Researcher: Which surface of the target, a bacterial RNA methyltransferase, does this 68-residue minibinder cover?

Target: MEREIVLLAHNIRSLWNVGSLFRTCDAFGVKKLCLTGYTATPPRREISKTALGSEEYVAWEYHRDSLNVINELRNGGYTIVALEQTDDAQTLSQFDAHEKMCLVVGHEVTGVPKEILELCDAKVQIPMKGKKESLNVAVAAGVAMYSLTIT

Starting binder: RDFIEELLERIAEDPREAVEVLKPEAREADPYEREVLRALAEQALEDLFDDEEEAQAELERWEEEARQ

Structure prediction before any mutation:
Amino acid sequence: MEREIVLLAHNIRSLWNVGSLFRTCDAFGVKKLCLTGYTATPPRREISKTALGSEEYVAWEYHRDSLNVINELRNGGYTIVALEQTDDAQTLSQFDAHEKMCLVVGHEVTGVPKEILELCDAKVQIPMKGKKESLNVAVAAGVAMYSLTIT
Amino acid sequence: RDFIEELLERIAEDPREAVEVLKPEAREADPYEREVLRALAEQALEDLFDDEEEAQAELERWEEEARQ
Repeated sequence: MEREIVLLAHNIRSLWNVGSLFRTCDAFGVKKLCLTGYTATPPRREISKTALGSEEYVAWEYHRDSLNVINELRNGGYTIVALEQTDDAQTLSQFDAHEKMCLVVGHEVTGVPKEILELCDAKVQIPMKGKKESLNVAVAAGVAMYSLTIT
Repeated sequence: RDFIEELLERIAEDPREAVEVLKPEAREADPYEREVLRALAEQALEDLFDDEEEAQAELERWEEEARQ
């Protein structure tokens, strides 16, 4: 099944993570990568080191205001899904993927801000056994995109 | 479906072993599986190496070995 996925990366601090997100977006054929807030954009040396040229193939945009982008995507028929490790988030395996989705990832430490979460149609988490706290944001995005692609 | 959760558990328990288990899996994987296995290897290597740059260098080596 072919799904249309947009990735929105808000306030990603690590340039290496931005590059890894480009790699993942290229591999899963996402429609667009939206870099919002304080997220750095190409060209940057550190982004290029991990993106390995994928920044040339992935359609991407920068927007300072993530809320405007989210509203435009929702009006375009996208279901807005935050990837967030919270008690009230449904597990990724239980989530019914939609034909058009925007996956939202946030700051490596503080996550997705509440004002963005309030605009999301759903929150999903990747289940972690034991006391494991978090995955690298680019890794989490890759796991989520894989799950959303094969279902 | 549960195999990703199992791999995440392996990474949490023994990231060094996980890196070695993931490599042959990636060699025989389809392109989507290979990408998620690369992501899991990245996580394991970041758990093994405090230095982000060192972890990324090891990931490149891992990718070369998985690619054959």

Modeller: A mostly helical one. The binder's third helix crosses the target's T24, F28, V139, V143 and Y146, its first lies beside L135 and Y146, and its fourth reaches W16 and T50. Every structure and binding effect here is a computed estimate, not a measurement.

Researcher: The first step mutates the binder with E5A and E35A. Is that variant predicted to bind more strongly?

Modeller: No, far more weakly, with no reliable placement on the target. Binder E5 only grazes the target's S93 and P127, whereas E35 hydrogen-bonds to T24 and rests against A27 and F28. Losing E35 seems the likelier cause, though the pair is not separated. The starting binder remains the working design.

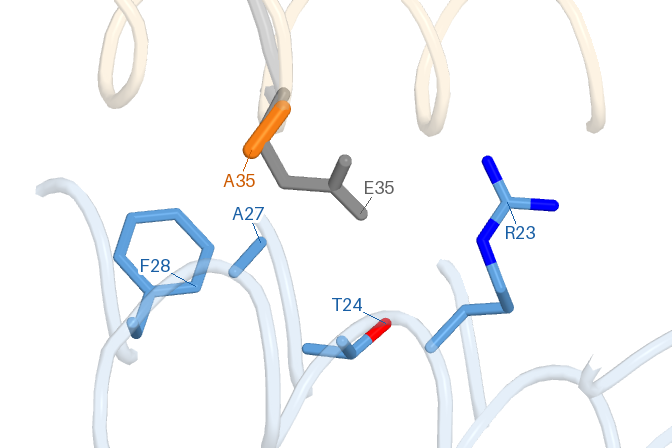
E35A beside the target's R23, T24, A27 and F28, with the old side chain gray, the new one orange and target residues blue. Only one of the repeated predictions is pictured each time, with dashes for its possible hydrogen bonds; a bond that most other predictions lack is treated as absent in the text.

Researcher: Does Q56Y weaken predicted binding?

Modeller: No, it strengthens it greatly. In the fourth helix, glutamine touches only the target's T50, while tyrosine also lies against W16 and S20. The broad ring probably buries surface that glutamine leaves open. Q56Y enters the working design.

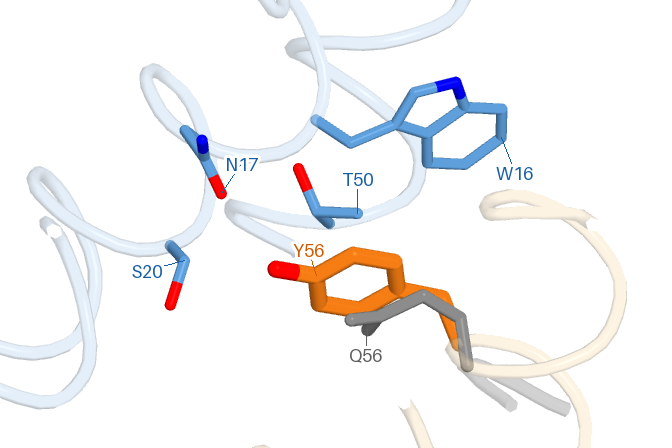
Q56Y with the target's W16, N17, S20 and T50.

Researcher: Sort E33M with E35F: stronger, weaker or unchanged?

Modeller: Weaker, by prediction, so both are dropped. In the third helix, M33 keeps the contact with target Y146. F35 adds packing on target R23 but cannot hydrogen-bond to T24, and binder V36 loses target V143. The extra nonpolar contact may not repay those losses.

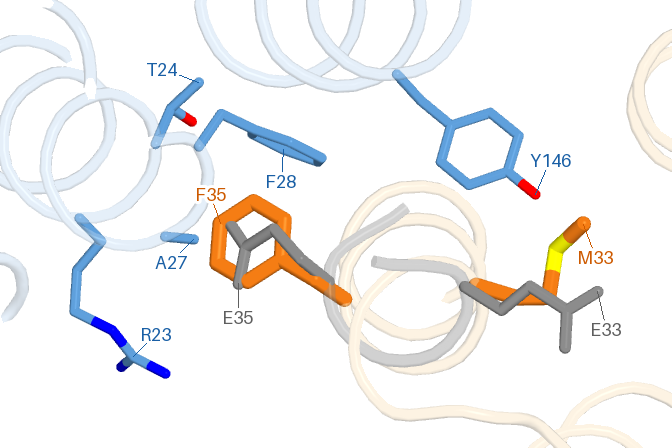
E35F and E33M with the target's R23, T24, A27, F28 and Y146.

Researcher: Is the variant with E33R and A57E a stronger binder?

Modeller: Yes, it is predicted to be, and both mutations are kept. The contacts don't explain it: R33 only brushes target Y146, which glutamate packed against, and position 57 in the fourth helix has no lasting target contact either way.

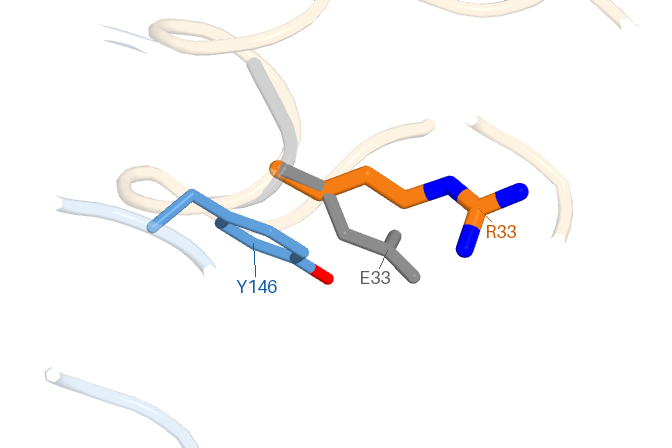
E33R beside the target's Y146.

Researcher: Does Y56E make it a weaker binder?

Modeller: Yes, predicted binding falls, so tyrosine stays. Glutamate still reaches the target's W16 and T50 but loses S20. Like glutamine, it presumably covers this patch less fully than a ring does.

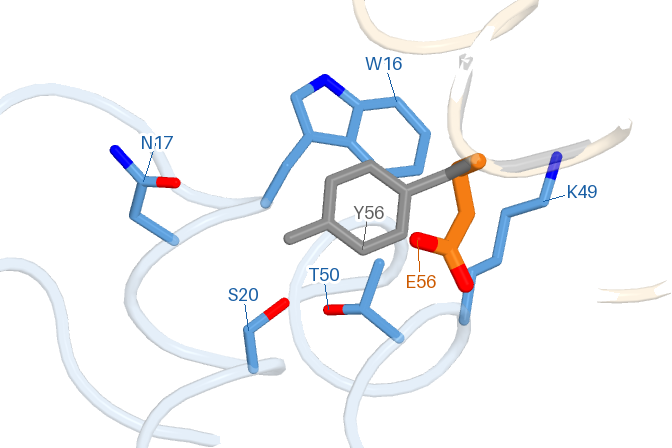
Y56E with the target's W16, N17, S20, K49 and T50.

Researcher: Where do E42D and E60P fall: stronger, weaker or unchanged?

Modeller: Much weaker in the prediction, and neither is kept. In the third helix, the shorter D42 still touches target V139 but loses the hydrogen bond to S20. Position 60 has no steady target contact, but proline lacks a backbone amide hydrogen and could distort the fourth helix. Either mutation might be responsible.

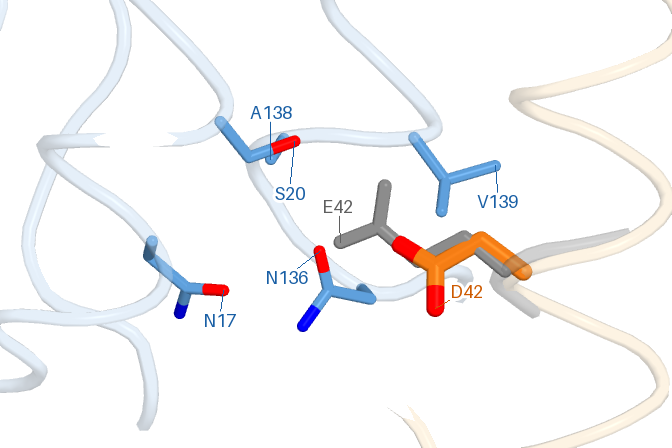
E42D with the target's N17, S20, N136, A138 and V139.

Researcher: Is the Y32D variant stronger?

Modeller: No, it is predicted to be far weaker, so Y32 stays. Its ring packs against the target's F28, Y146 and T149. Aspartate loses T149 and sets a small charged group beside the aromatic rings, probably a poor substitute for tyrosine's broad face.

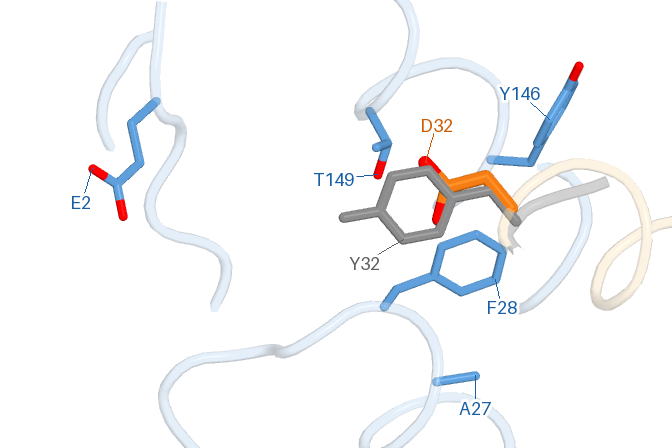
Y32D with the target's A27, F28, Y146 and T149.

Researcher: Do L8V and V36Y weaken binding?

Modeller: Yes, the predicted drop is large, and both are set aside. In the first helix, V8 packs on the target's I126, M128 and L135, which leucine only skims. Y36 keeps valine's partners, target V143 and Y146, but binder F3 loses Y146, I4 loses V143 and Y56 loses S20. The bulky tyrosine may shift the binder, though its effect is not isolated.

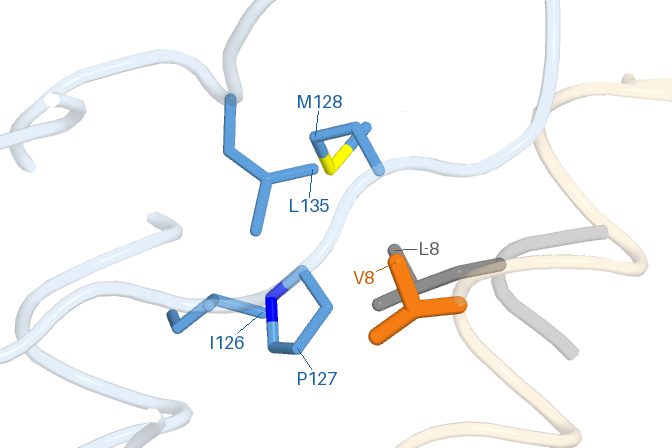
L8V with the target's I126, P127, M128 and L135.

Researcher: Which bin does E60R go in: stronger, weaker or no change?

Modeller: Essentially no predicted change, so E60 stays. Arginine reaches the target's L52, where glutamate has no steady partner, but that peripheral contact seems to add little.

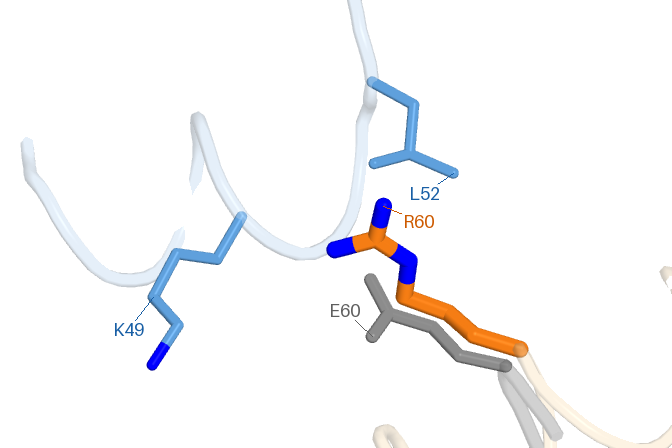
E60R with the target's K49 and L52.

Researcher: Is the E53R variant a stronger binder?

Modeller: No, it is expected to bind about as well, and is not adopted. Arginine in this fourth-helix position still packs on target W16 but gives up the salt bridge to K49, suggesting that the bridge contributes little.

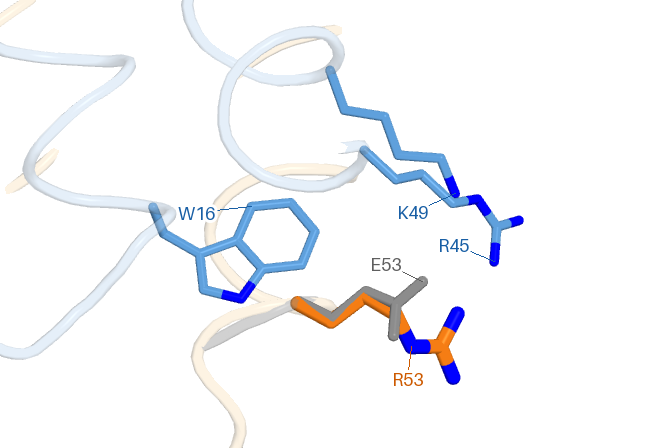
E53R with the target's W16, R45 and K49.

Researcher: Do L8E and E9D make the binder weaker?

Modeller: Yes, far weaker by prediction, with no dependable docking, so both are discarded. Binder L8 faces the target's nonpolar I126, M128 and L135, where a charge is probably costly. E9 rests against target K129, which the shorter aspartate might not reach.

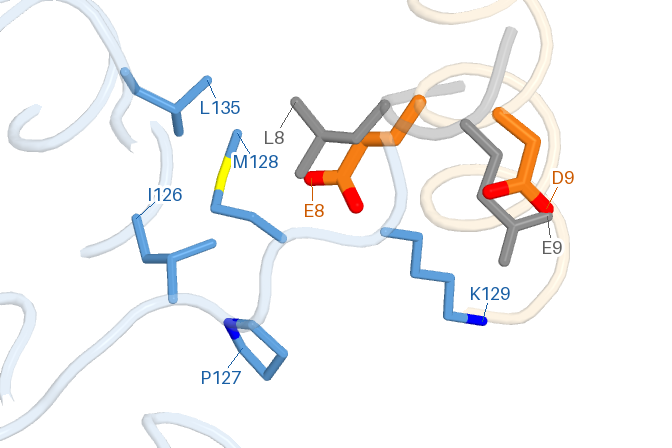
L8E and E9D with the target's I126, P127, M128, K129 and L135.

Researcher: How would you sort L8Y with E42I?

Modeller: As much weaker in predicted binding, with no trustworthy arrangement, and neither is retained. Tyrosine may be too large beside target L135. Isoleucine cannot make E42's hydrogen bond to target S20, and its branching near the backbone is less favorable in a helix. Their effects cannot be separated.

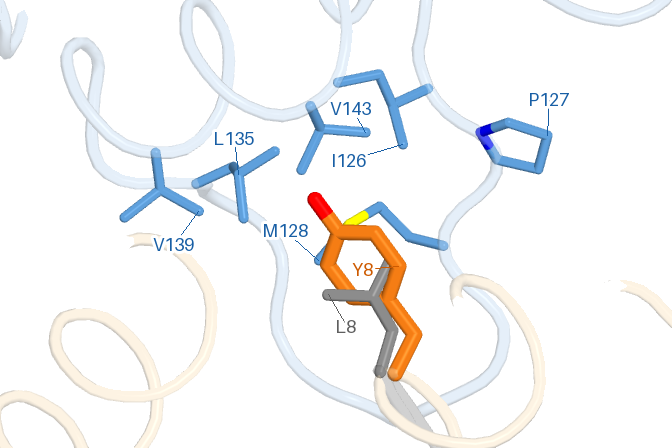
L8Y with the target's I126, M128, L135, V139 and V143.

Researcher: Do A39Y and E52M give a stronger binder?

Modeller: No, a far weaker one is predicted, without a settled position, so the working design stands. Binder A39 sits against target V139 in the middle of the interface, where a ring may not fit. E52 packs on target W16 and hydrogen-bonds to S14, a bond methionine is unlikely to replace. Either could matter.

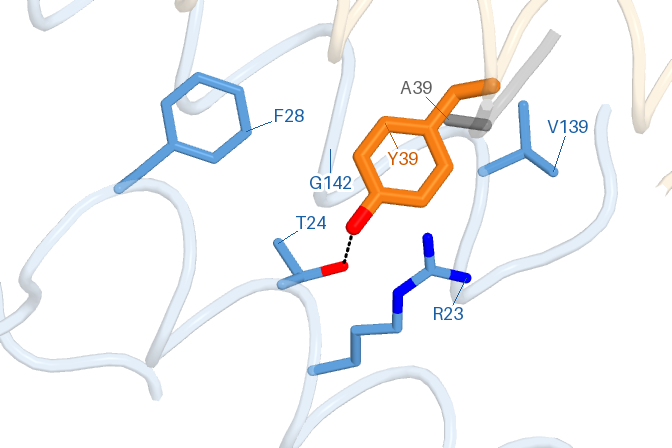
A39Y with the target's R23, T24, F28, V139 and G142.

Researcher: Does E35R weaken it?

Modeller: Yes, predicted binding drops sharply and the placement becomes uncertain, so E35 stays. This single mutation removes the glutamate that hydrogen-bonds to target T24 and puts a long, positive side chain near target R23. Repulsion and crowding are both plausible.

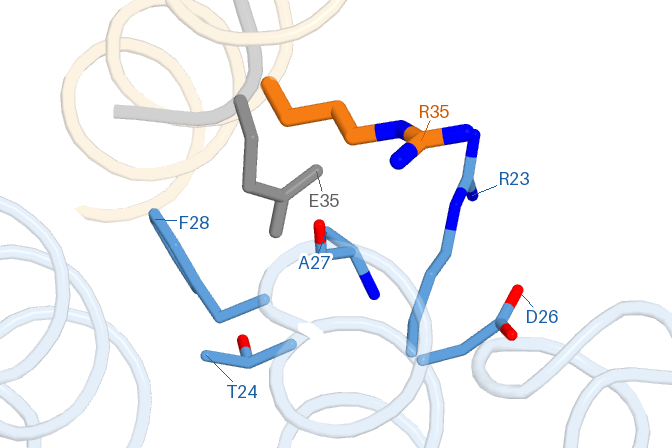
E35R with the target's R23, T24, D26, A27 and F28.

Researcher: Sort L8I with E42L: stronger, weaker or unchanged?

Modeller: Stronger, as modelled, and both join the working design. I8 packs on the target's M128 and L135, which leucine only skims. L42 keeps target V139 and gives up the hydrogen bond to S20, while binder E35 and R38 gain bonds to the backbone of target T24 and S20 respectively. A snugger nonpolar fit may explain it, but neither mutation can take the credit alone.

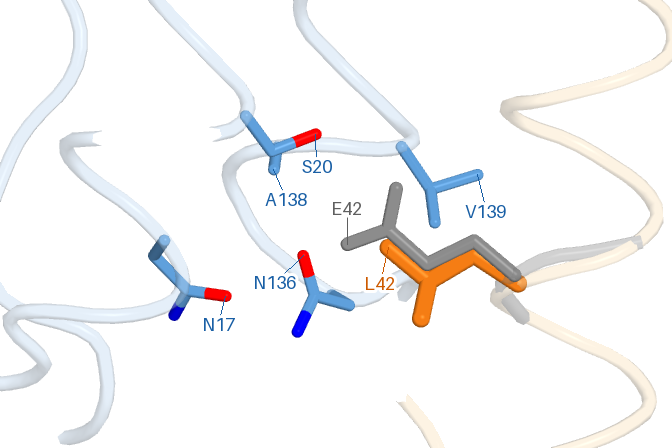
E42L with the target's N17, S20, N136, A138 and V139.

Researcher: Is the variant with Y32H and E35Y stronger?

Modeller: No, it is predicted to be weaker, so neither is kept. H32 trades target T149 for I150 and bonds to A27's backbone. Y35 preserves the hydrogen bonds to target T24 and adds packing on R23, but binder R38 loses its bonds to target S20. The new ring may displace R38, or histidine may suit its site less well.

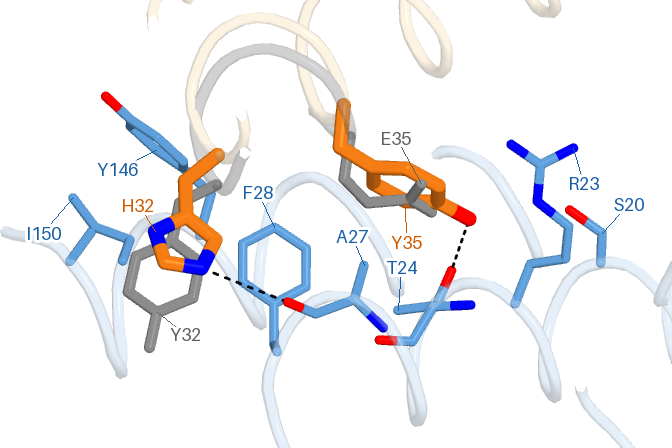
E35Y and Y32H with the target's S20, R23, T24, A27, F28, Y146 and I150.

Researcher: Do E25L and R38Y weaken binding?

Modeller: Yes, in the prediction, and both are left out. Position 25, in the second helix, has no steady target contact. Y38 removes the like-charge pairing with target R23 but hardly touches it, and loses the bonds to S20. Binder E35 gains a salt bridge to R23 but loses its bonds to T24, so the polar network seems worse off overall.

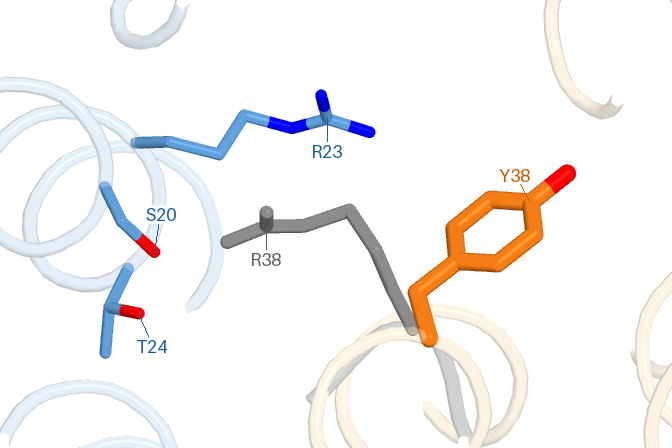
R38Y with the target's S20, R23 and T24.

Researcher: And F3W: stronger, weaker or no change?

Modeller: About the same predicted binding, so F3 stays. Either ring packs from the first helix onto target Y146, and with tryptophan, binder V36 loses target V143. The extra bulk brings no evident benefit.

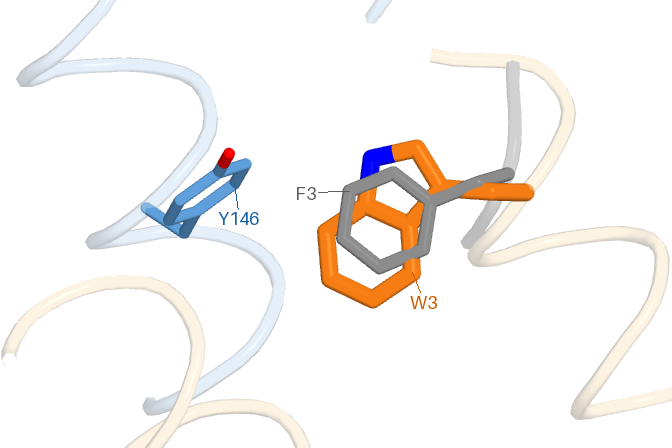
F3W beside the target's Y146.

Researcher: Which design comes out best overall?

Modeller: The one carrying L8I, E33R, E42L, Q56Y and A57E. It is predicted to bind far more strongly than the start, with a confidently modelled interface.

Final binder: RDFIEELIERIAEDPREAVEVLKPEAREADPYRREVLRALALQALEDLFDDEEEAYEELERWEEEARQ

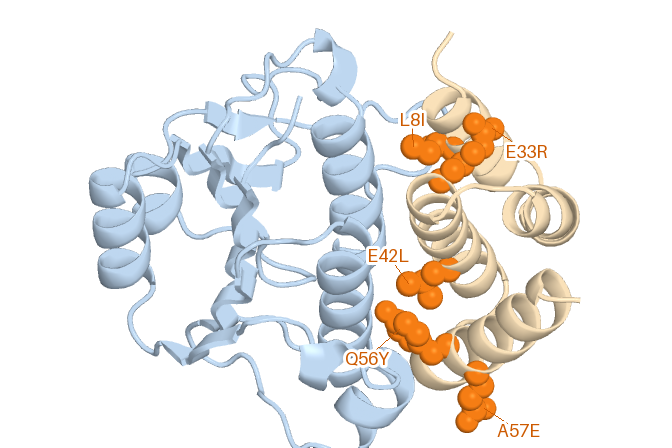
The final complex, with the target pale blue, the binder pale orange and side chains that differ from the start as orange spheres.

Researcher: So what does this target want from a binder?

Modeller: The predictions favor tyrosine at binder position 56, over the target's W16, S20 and T50, and at 32, against F28 and Y146. They favor glutamate at 35, bonding to target T24, and probably arginine at 38, bonding to S20. Between these, the favored design has compact V36 and A39 against target V143 and V139, with mid-sized nonpolar I8 and L42 beside L135 and V139, though that evidence comes from paired mutations. Binder Q43, E46, D47, E52 and E63 add polar contacts whose individual worth is untested.

The predictions argue against acids at binder positions 32 and 56 and arginine at 35. Less certainly, they disfavor rings at 8, 35, 36, 38 and 39, a charge at 8, and proline in the fourth helix. Arginine at 53 or 60 and a larger ring at 3 are expected to change little.